# A minibinder against a Ruminococcus DUF3783 protein

Our starting design is a 63-residue minibinder that lays its second and third helices against a DUF3783 domain-containing protein from Ruminococcus.

Target sequence: MEKLLCIAVPDAKSVEAIAARLRIRTVFISPEQYQTPVGTLAGYTKITPQSDMPNTDTLPQEGILVLCEFKNNRMDRLLQALRQNGMQSVYKAILTPSNAGWSIMQLAHALMEERRQMESRHN

Starting binder: MLSFPEFLAEFFTPRQAEAIMAVFPDEYEEYRRAREAGDERAARRARRRLLSRARRMLRLLRQ

This is the structural model for those sequences.
Amino acid sequence: MEKLLCIAVPDAKSVEAIAARLRIRTVFISPEQYQTPVGTLAGYTKITPQSDMPNTDTLPQEGILVLCEFKNNRMDRLLQALRQNGMQSVYKAILTPSNAGWSIMQLAHALMEERRQMESRHN
Amino acid sequence: MLSFPEFLAEFFTPRQAEAIMAVFPDEYEEYRRAREAGDERAARRARRRLLSRARRMLRLLRQ
Repeated sequence: MEKLLCIAVPDAKSVEAIAARLRIRTVFISPEQYQTPVGTLAGYTKITPQSDMPNTDTLPQEGILVLCEFKNNRMDRLLQALRQNGMQSVYKAILTPSNAGWSIMQLAHALMEERRQMESRHN
Repeated sequence: MLSFPEFLAEFFTPRQAEAIMAVFPDEYEEYRRAREAGDERAARRARRRLLSRARRMLRLLRQ
């Protein structure tokens, strides 16, 4: 089942409208849940928390979307709709076994570090 | 859990390969079946298709 976890997104209404048009289930994650492993928030059981990954104190202003169980061109349609609505800069993660044990704050740290590294390499 | 195919390691990090396997399991199965059948042409086509789609996915995620 496709699921989109929405974390601190600045334009929740646009995300909901995009998801409704594409028939994607959304789950909005509240601050009380930020220490829970992302795989648990996605509905998986028996997720072991990762305790030794770095975290951040502050979530990115752009927000975070976690794509759960998206396949093939379904993900392409979502990503194109985000771009068409000016939301291309939102942080995006694919839920995987490796990141399922990360808290939201650990995931945010990893995503921001990755973007920082990519920005230092262009040109 | 999805397994990490060896040829993806030539082009992608382990985290990227994991994401690719999460999104394109059918494309991996097409490749795997062609390899088991000894159909090298089909295997090369499936591999090329998977790599093309995987690279596009990574570009879209980073915009």

On the binder's second helix, Glu18 hydrogen-bonds to target Thr96 and Ser98, while Val23 rests on target Lys71, Met75 and Ile94. On the third, Leu60 and Leu61 meet target Leu79, and binder Arg56 forms a salt bridge with target Asp76. All structures and binding outcomes here are computed, not measured.

Each mutant is made from, and compared with, the best design so far, which we call the incumbent.

## Around target Ile94 and Glu114

Can you tell me whether the A19G, R47K mutant gains or loses affinity for the target?

Result: It gains predicted affinity and becomes the incumbent. Binder Ala19 sits against target Ile94, whereas glycine only grazes Ile94 and Thr96, and binder Val23 also lets go of Ile94. Position 47, on the third helix, has no lasting target contact as either arginine or lysine. The contacts don't explain the gain, and neither mutation can claim it alone.

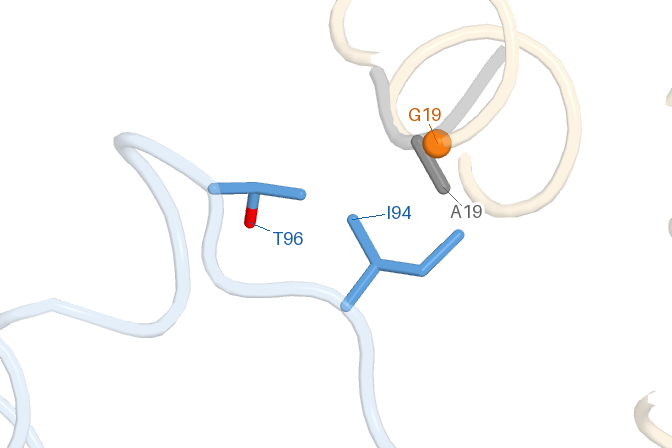
A19G beside target Ile94 and Thr96, with the old side chain gray, the new residue orange and the target's residues blue. Each close-up shows one of several predicted models, with close polar atoms joined by dashes; the description keeps to bonds found in a majority of the models.

How would you rate E18W, M57V and Q63Y together: positive, negative or null for affinity?

Result: Strongly negative, by prediction, with no reliable placement on the target. Tryptophan replaces the carboxylate that bonds to target Thr96 and Ser98, valine has less reach than the methionine lying on target Met75 and Ile94, and tyrosine replaces the glutamine bonded to target Arg83. Any of the three could be responsible.

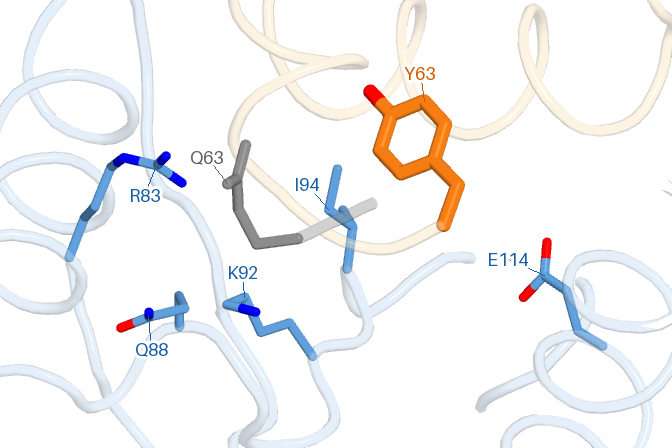
Q63Y, laid onto the earlier design's pose, near target Arg83, Gln88 and Lys92.

Would R15K be a step backward for this binder?

Result: No, a predicted step forward, and Lys15 is kept. In the incumbent, binder Arg15 forms a salt bridge from the second helix to target Glu114, and lysine makes the same bridge. Its smaller charged tip may fit more easily, but the contacts show no difference.

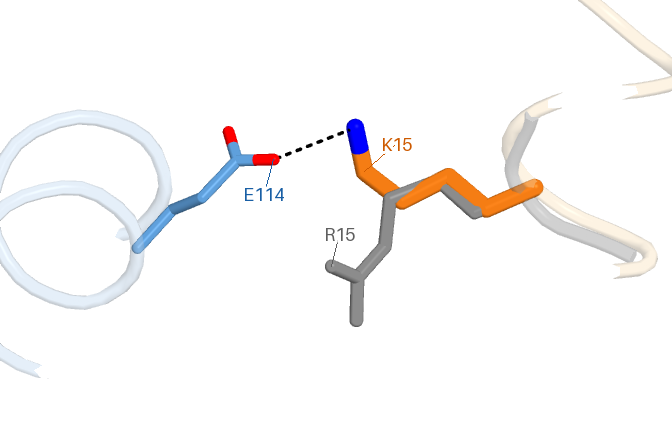
R15K opposite target Glu114.

## The target's Thr96 to Ser98 stretch and the hydrophobic patch beside it

Does the E18S, R62L mutant gain or lose affinity?

Result: It loses a great deal of predicted affinity. Binder Ser18 still touches target Thr96 and bonds to Ser98, but lacks glutamate's hydrogen bonds to Thr96 and the Ser98 backbone, and its packing against Pro97. Serine is probably too short to do the whole job. Binder Leu62 may share the blame, since it gives up arginine's contact with target Met118 and only brushes Glu114.

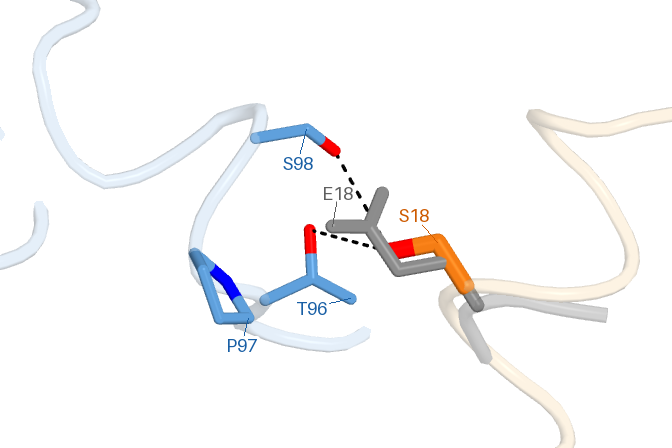
E18S beside target Thr96, Pro97 and Ser98.

Is E27D with L61F positive, negative or null for affinity?

Result: Very negative in the prediction, which finds no convincing way to dock the mutant. Binder Glu27 hardly reaches target Asn72, while binder Leu61 nestles among target Leu79, Lys92 and Ile94. A rigid ring crowding that site is the likelier cause, though this pair cannot prove it.

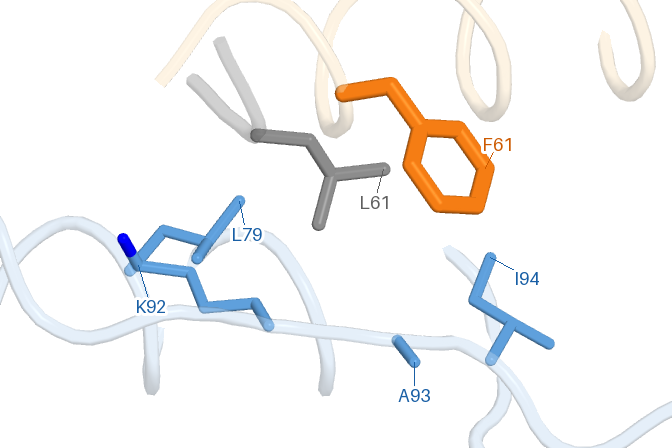
L61F among target Leu79, Lys92, Ala93 and Ile94.

Would E18K with E27Y set the binder back?

Result: Yes, modelled binding worsens sharply, and the binder's position becomes uncertain. Lysine cannot accept hydrogen bonds as glutamate can, so it plausibly suits target Thr96 and Ser98 poorly. We cannot separate that from the added bulk of tyrosine near target Asn72.

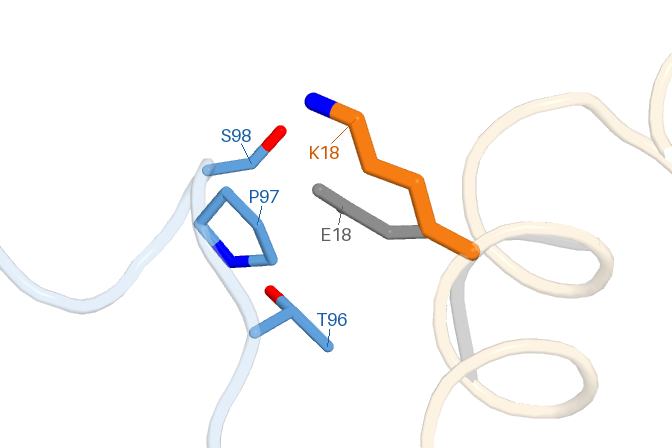
E18K, laid onto the earlier design's pose, with target Thr96, Pro97 and Ser98.

Can you tell me whether the A22Y, V23I, E27H mutant gains or loses affinity?

Result: It is predicted to lose heavily, and no dependable complex emerges. In the incumbent, binder Ala22 and Val23 make backbone hydrogen bonds to target Lys71 and Asn72, respectively, with binder Glu27 at the fringe. Larger side chains may be hard to accommodate where the chains approach so closely, but no single mutation is singled out.

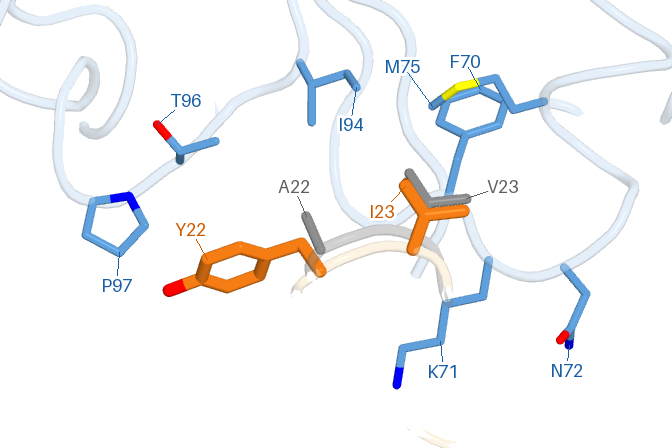
V23I and A22Y near target Lys71, Asn72, Met75, Ile94 and Pro97.

How would you rate E18K combined with L61F?

Result: Strongly negative for expected affinity, with no trustworthy pose. The mutations alter both the hydrogen-bonding partner of target Thr96 and Ser98 and the leucine lodged against target Leu79 and Ile94. Binder Glu27 is intact this time, so these mutations need no change there to do harm together.

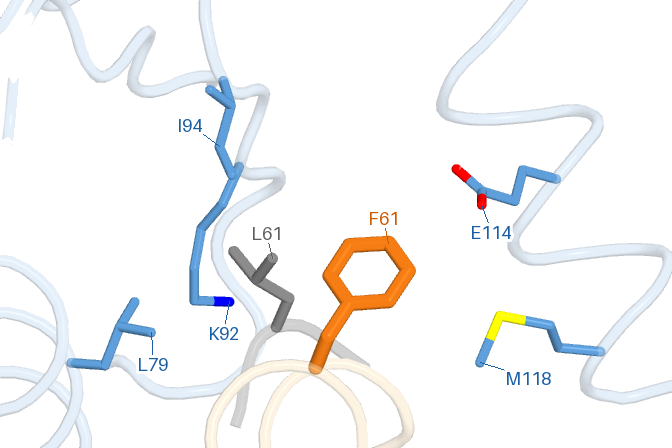
L61F, laid onto the earlier design's pose, near target Leu79, Lys92 and Ile94.

Would G19I with A22Y be a step backward?

Result: Yes, predicted binding worsens. Binder Ile19 now leans on target Ile94, binder Tyr22 reaches target Pro97, and binder Glu27 bonds to target Asn72. In exchange, the binder loses the backbone bond from position 22 to target Lys71, the contact of its Glu18 with Pro97, and that of its Met57 with Ile94. The newcomers seem to displace existing partners, so new packing need not be a net gain.

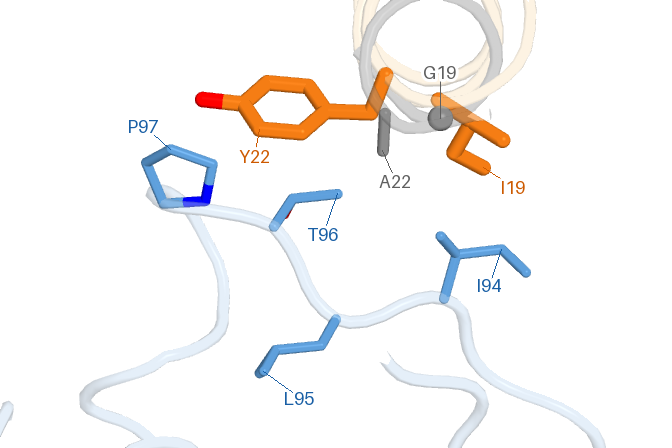
A22Y and G19I along target Ile94, Leu95, Thr96 and Pro97.

## The charged rim and the surface around target Met75 and Leu79

Does the K15R, R56Y, R62F mutant gain or lose affinity?

Result: Computed affinity drops steeply, and the binder has no well-defined seat. K15R undoes an earlier improvement, R56Y removes the charge that pairs with target Asp76, and R62F puts a stiff ring where a flexible chain lies on target Met118. All three may contribute.

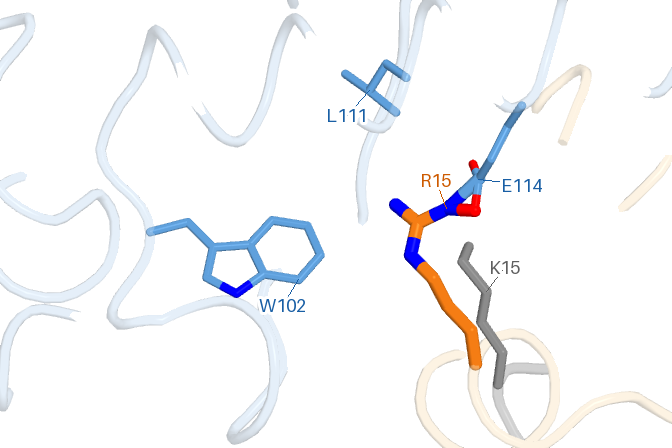
K15R near target Trp102, Leu111 and Glu114.

Would you call L61E positive, negative or null?

Result: Strongly negative, as modelled; this mutation alone leaves the binding pose unresolved. Binder Leu61 contacts target Leu79, Ile94 and Lys92. You might expect glutamate to pair with that lysine, but the cost of pressing a charge against two hydrophobic side chains probably dominates.

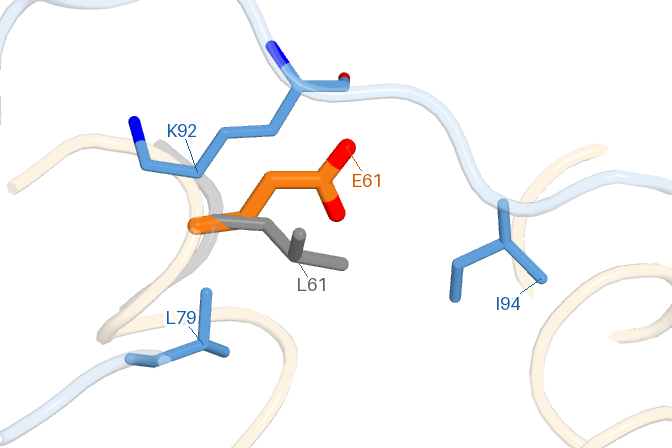
L61E, laid onto the earlier design's pose, among target Leu79, Lys92 and Ile94.

Would V23I with E27D move this binder backward?

Result: Yes, predicted binding is much worse. Binder Ile23 keeps valine's contacts and adds target Phe70 and Ile94, while binder Asp27 skims target Asn72 just as glutamate does. Binder Leu61, however, loses its hold on Ile94. One extra carbon may nudge the third helix aside, although E27D cannot be cleared. Even conservative mutations can be costly.

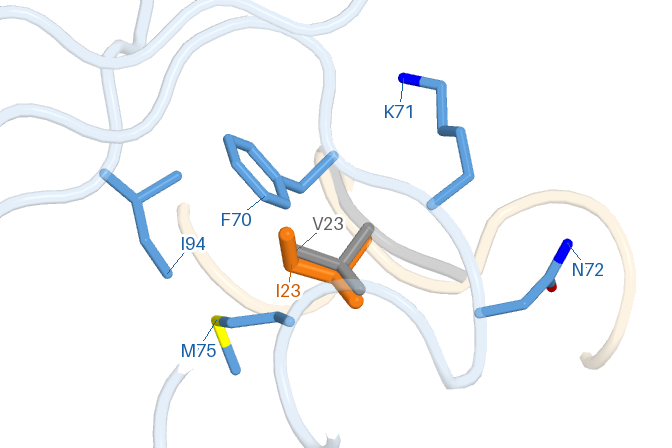
V23I with target Phe70, Lys71, Asn72, Met75 and Ile94.

Can you say whether the E18Q, P25Y mutant gains or loses affinity?

Result: The prediction is a large loss, without a credible bound arrangement. Glutamine keeps glutamate's shape beside target Thr96 and Ser98 but drops its charge, which may weaken the hydrogen bonds. Tyrosine also replaces the compact proline against target Lys71, so this is no clean test of charge.

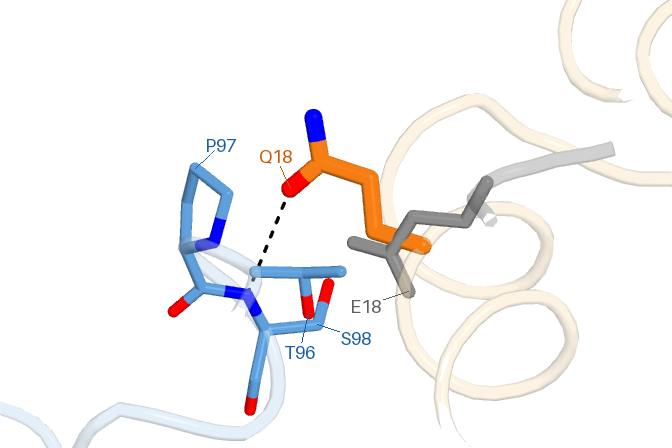
E18Q next to target Thr96, Pro97 and Ser98.

How do you rate D26N with R56Y for affinity?

Result: Negative, by prediction. Binder position 26 stays at the edge of target Asn72 either way. Binder Tyr56 still lies against target Asp76 and adds a hydrogen bond to Gln80, but the salt bridge is gone. A neutral bond may not repay the lost ion pair, though removing the charge at position 26 could matter too.

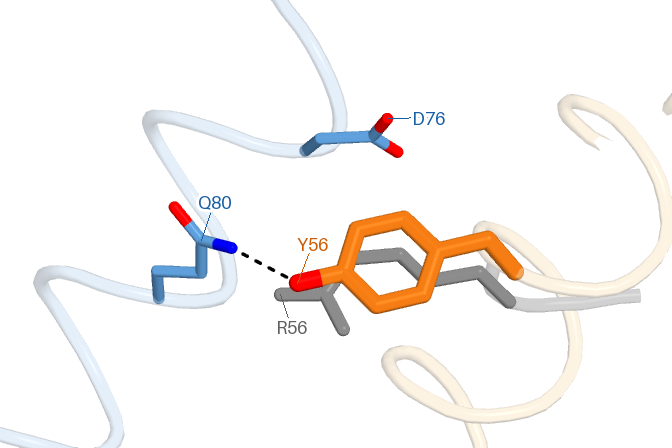
R56Y beside target Asp76 and Gln80.

Would L60R be a step backward?

Result: Yes, modelled binding worsens greatly. Binder Arg60 trades leucine's packing against target Leu79 for a salt bridge with Asp76, and brings its positive charge close to target Arg83. Elsewhere, binder Leu2 and Val23 pick up contacts, while binder Ala22 loses its backbone bond to target Lys71. Lost hydrophobic contact and charge repulsion probably outweigh the new bridge.

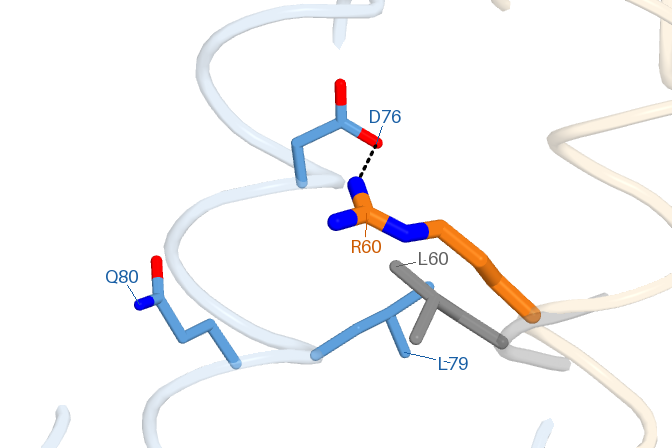
L60R near target Asp76, Leu79 and Gln80.

## Along the binder's second helix

Does the E18Y mutant gain or lose affinity for the target?

Result: It loses much of its predicted affinity and cannot be placed with any assurance. Here binder Glu18 changes alone, so the loss belongs to this position. Tyrosine's single hydroxyl, at the end of a bulky ring, presumably cannot reproduce the carboxylate's bonds to target Thr96 and Ser98.

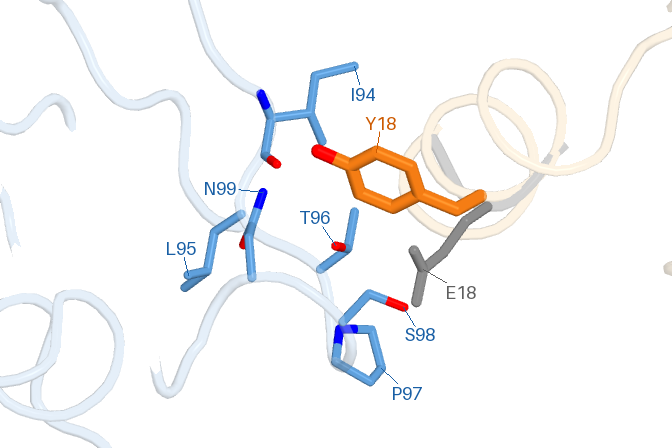
E18Y, laid onto the earlier design's pose, along target Ile94 through Asn99.

How would you rate G19N, P25G and Y28F together: positive, negative or null?

Result: Strongly positive for predicted affinity, and all three join the incumbent. Binder Asn19 settles against target Ile94, and binder Val23 regains its contact there. Gly25 gives up proline's contact with target Lys71, and binder Asp26 now lies against that lysine and forms a salt bridge with it. Binder Phe28, like the tyrosine before it, makes no consistent target contact.

The backbone hydrogen bonds from binder Ala22 and Val23 to the target disappear, so they are evidently dispensable in this arrangement. Replacing proline with glycine may let the helix reseat itself, but the credit belongs to the three mutations as a set.

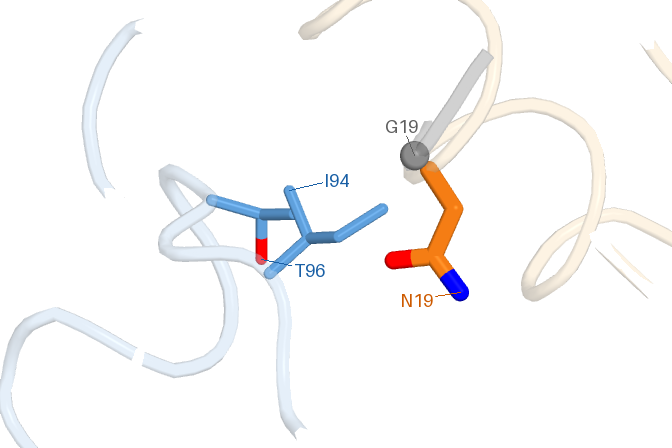
G19N beside target Ile94 and Thr96.

## The whole interface

That mutant is the best design overall. It differs from the start by R15K, A19N, P25G, Y28F and R47K, and is predicted to bind far better, with a confidently modelled interface.

Final binder: MLSFPEFLAEFFTPKQAENIMAVFGDEFEEYRRAREAGDERAARRAKRRLLSRARRMLRLLRQ

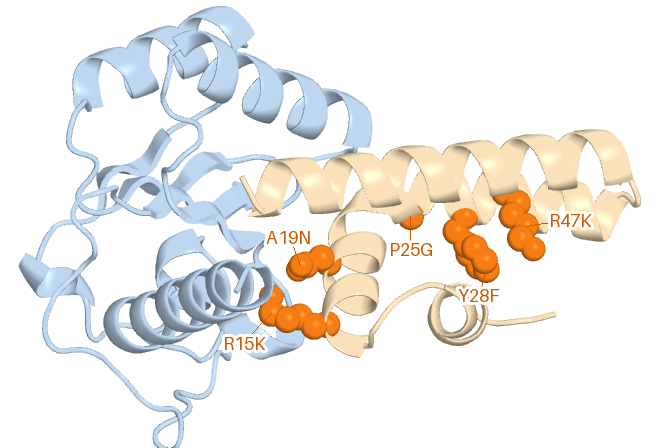
The final complex, with the target pale blue, the binder pale orange and side chains that differ from the start as orange spheres.

So what does this target want from a binder? The predictions favor glutamate at binder position 18, hydrogen-bonding into the target's Thr96 to Ser98 stretch, and leucines at 60 and 61 on the hydrophobic surface around target Leu79. Single mutations support each of these, as well as lysine over arginine at binder position 15, opposite target Glu114.

With less certainty, because the evidence comes from combined mutations, they favor binder Val23 and Met57 on target Met75 and Ile94, and binder Arg62 on target Met118. Around that packing, they favor salt bridges from binder Arg56 to target Asp76 and from binder Asp26 to target Lys71, the latter appearing when binder Asn19, Gly25 and Phe28 come together.

The predictions argue against replacing binder Glu18 or putting charge in place of either leucine. They also counsel caution with extra bulk at binder positions 22, 23 and 61, where a larger side chain may cost more packing than it adds.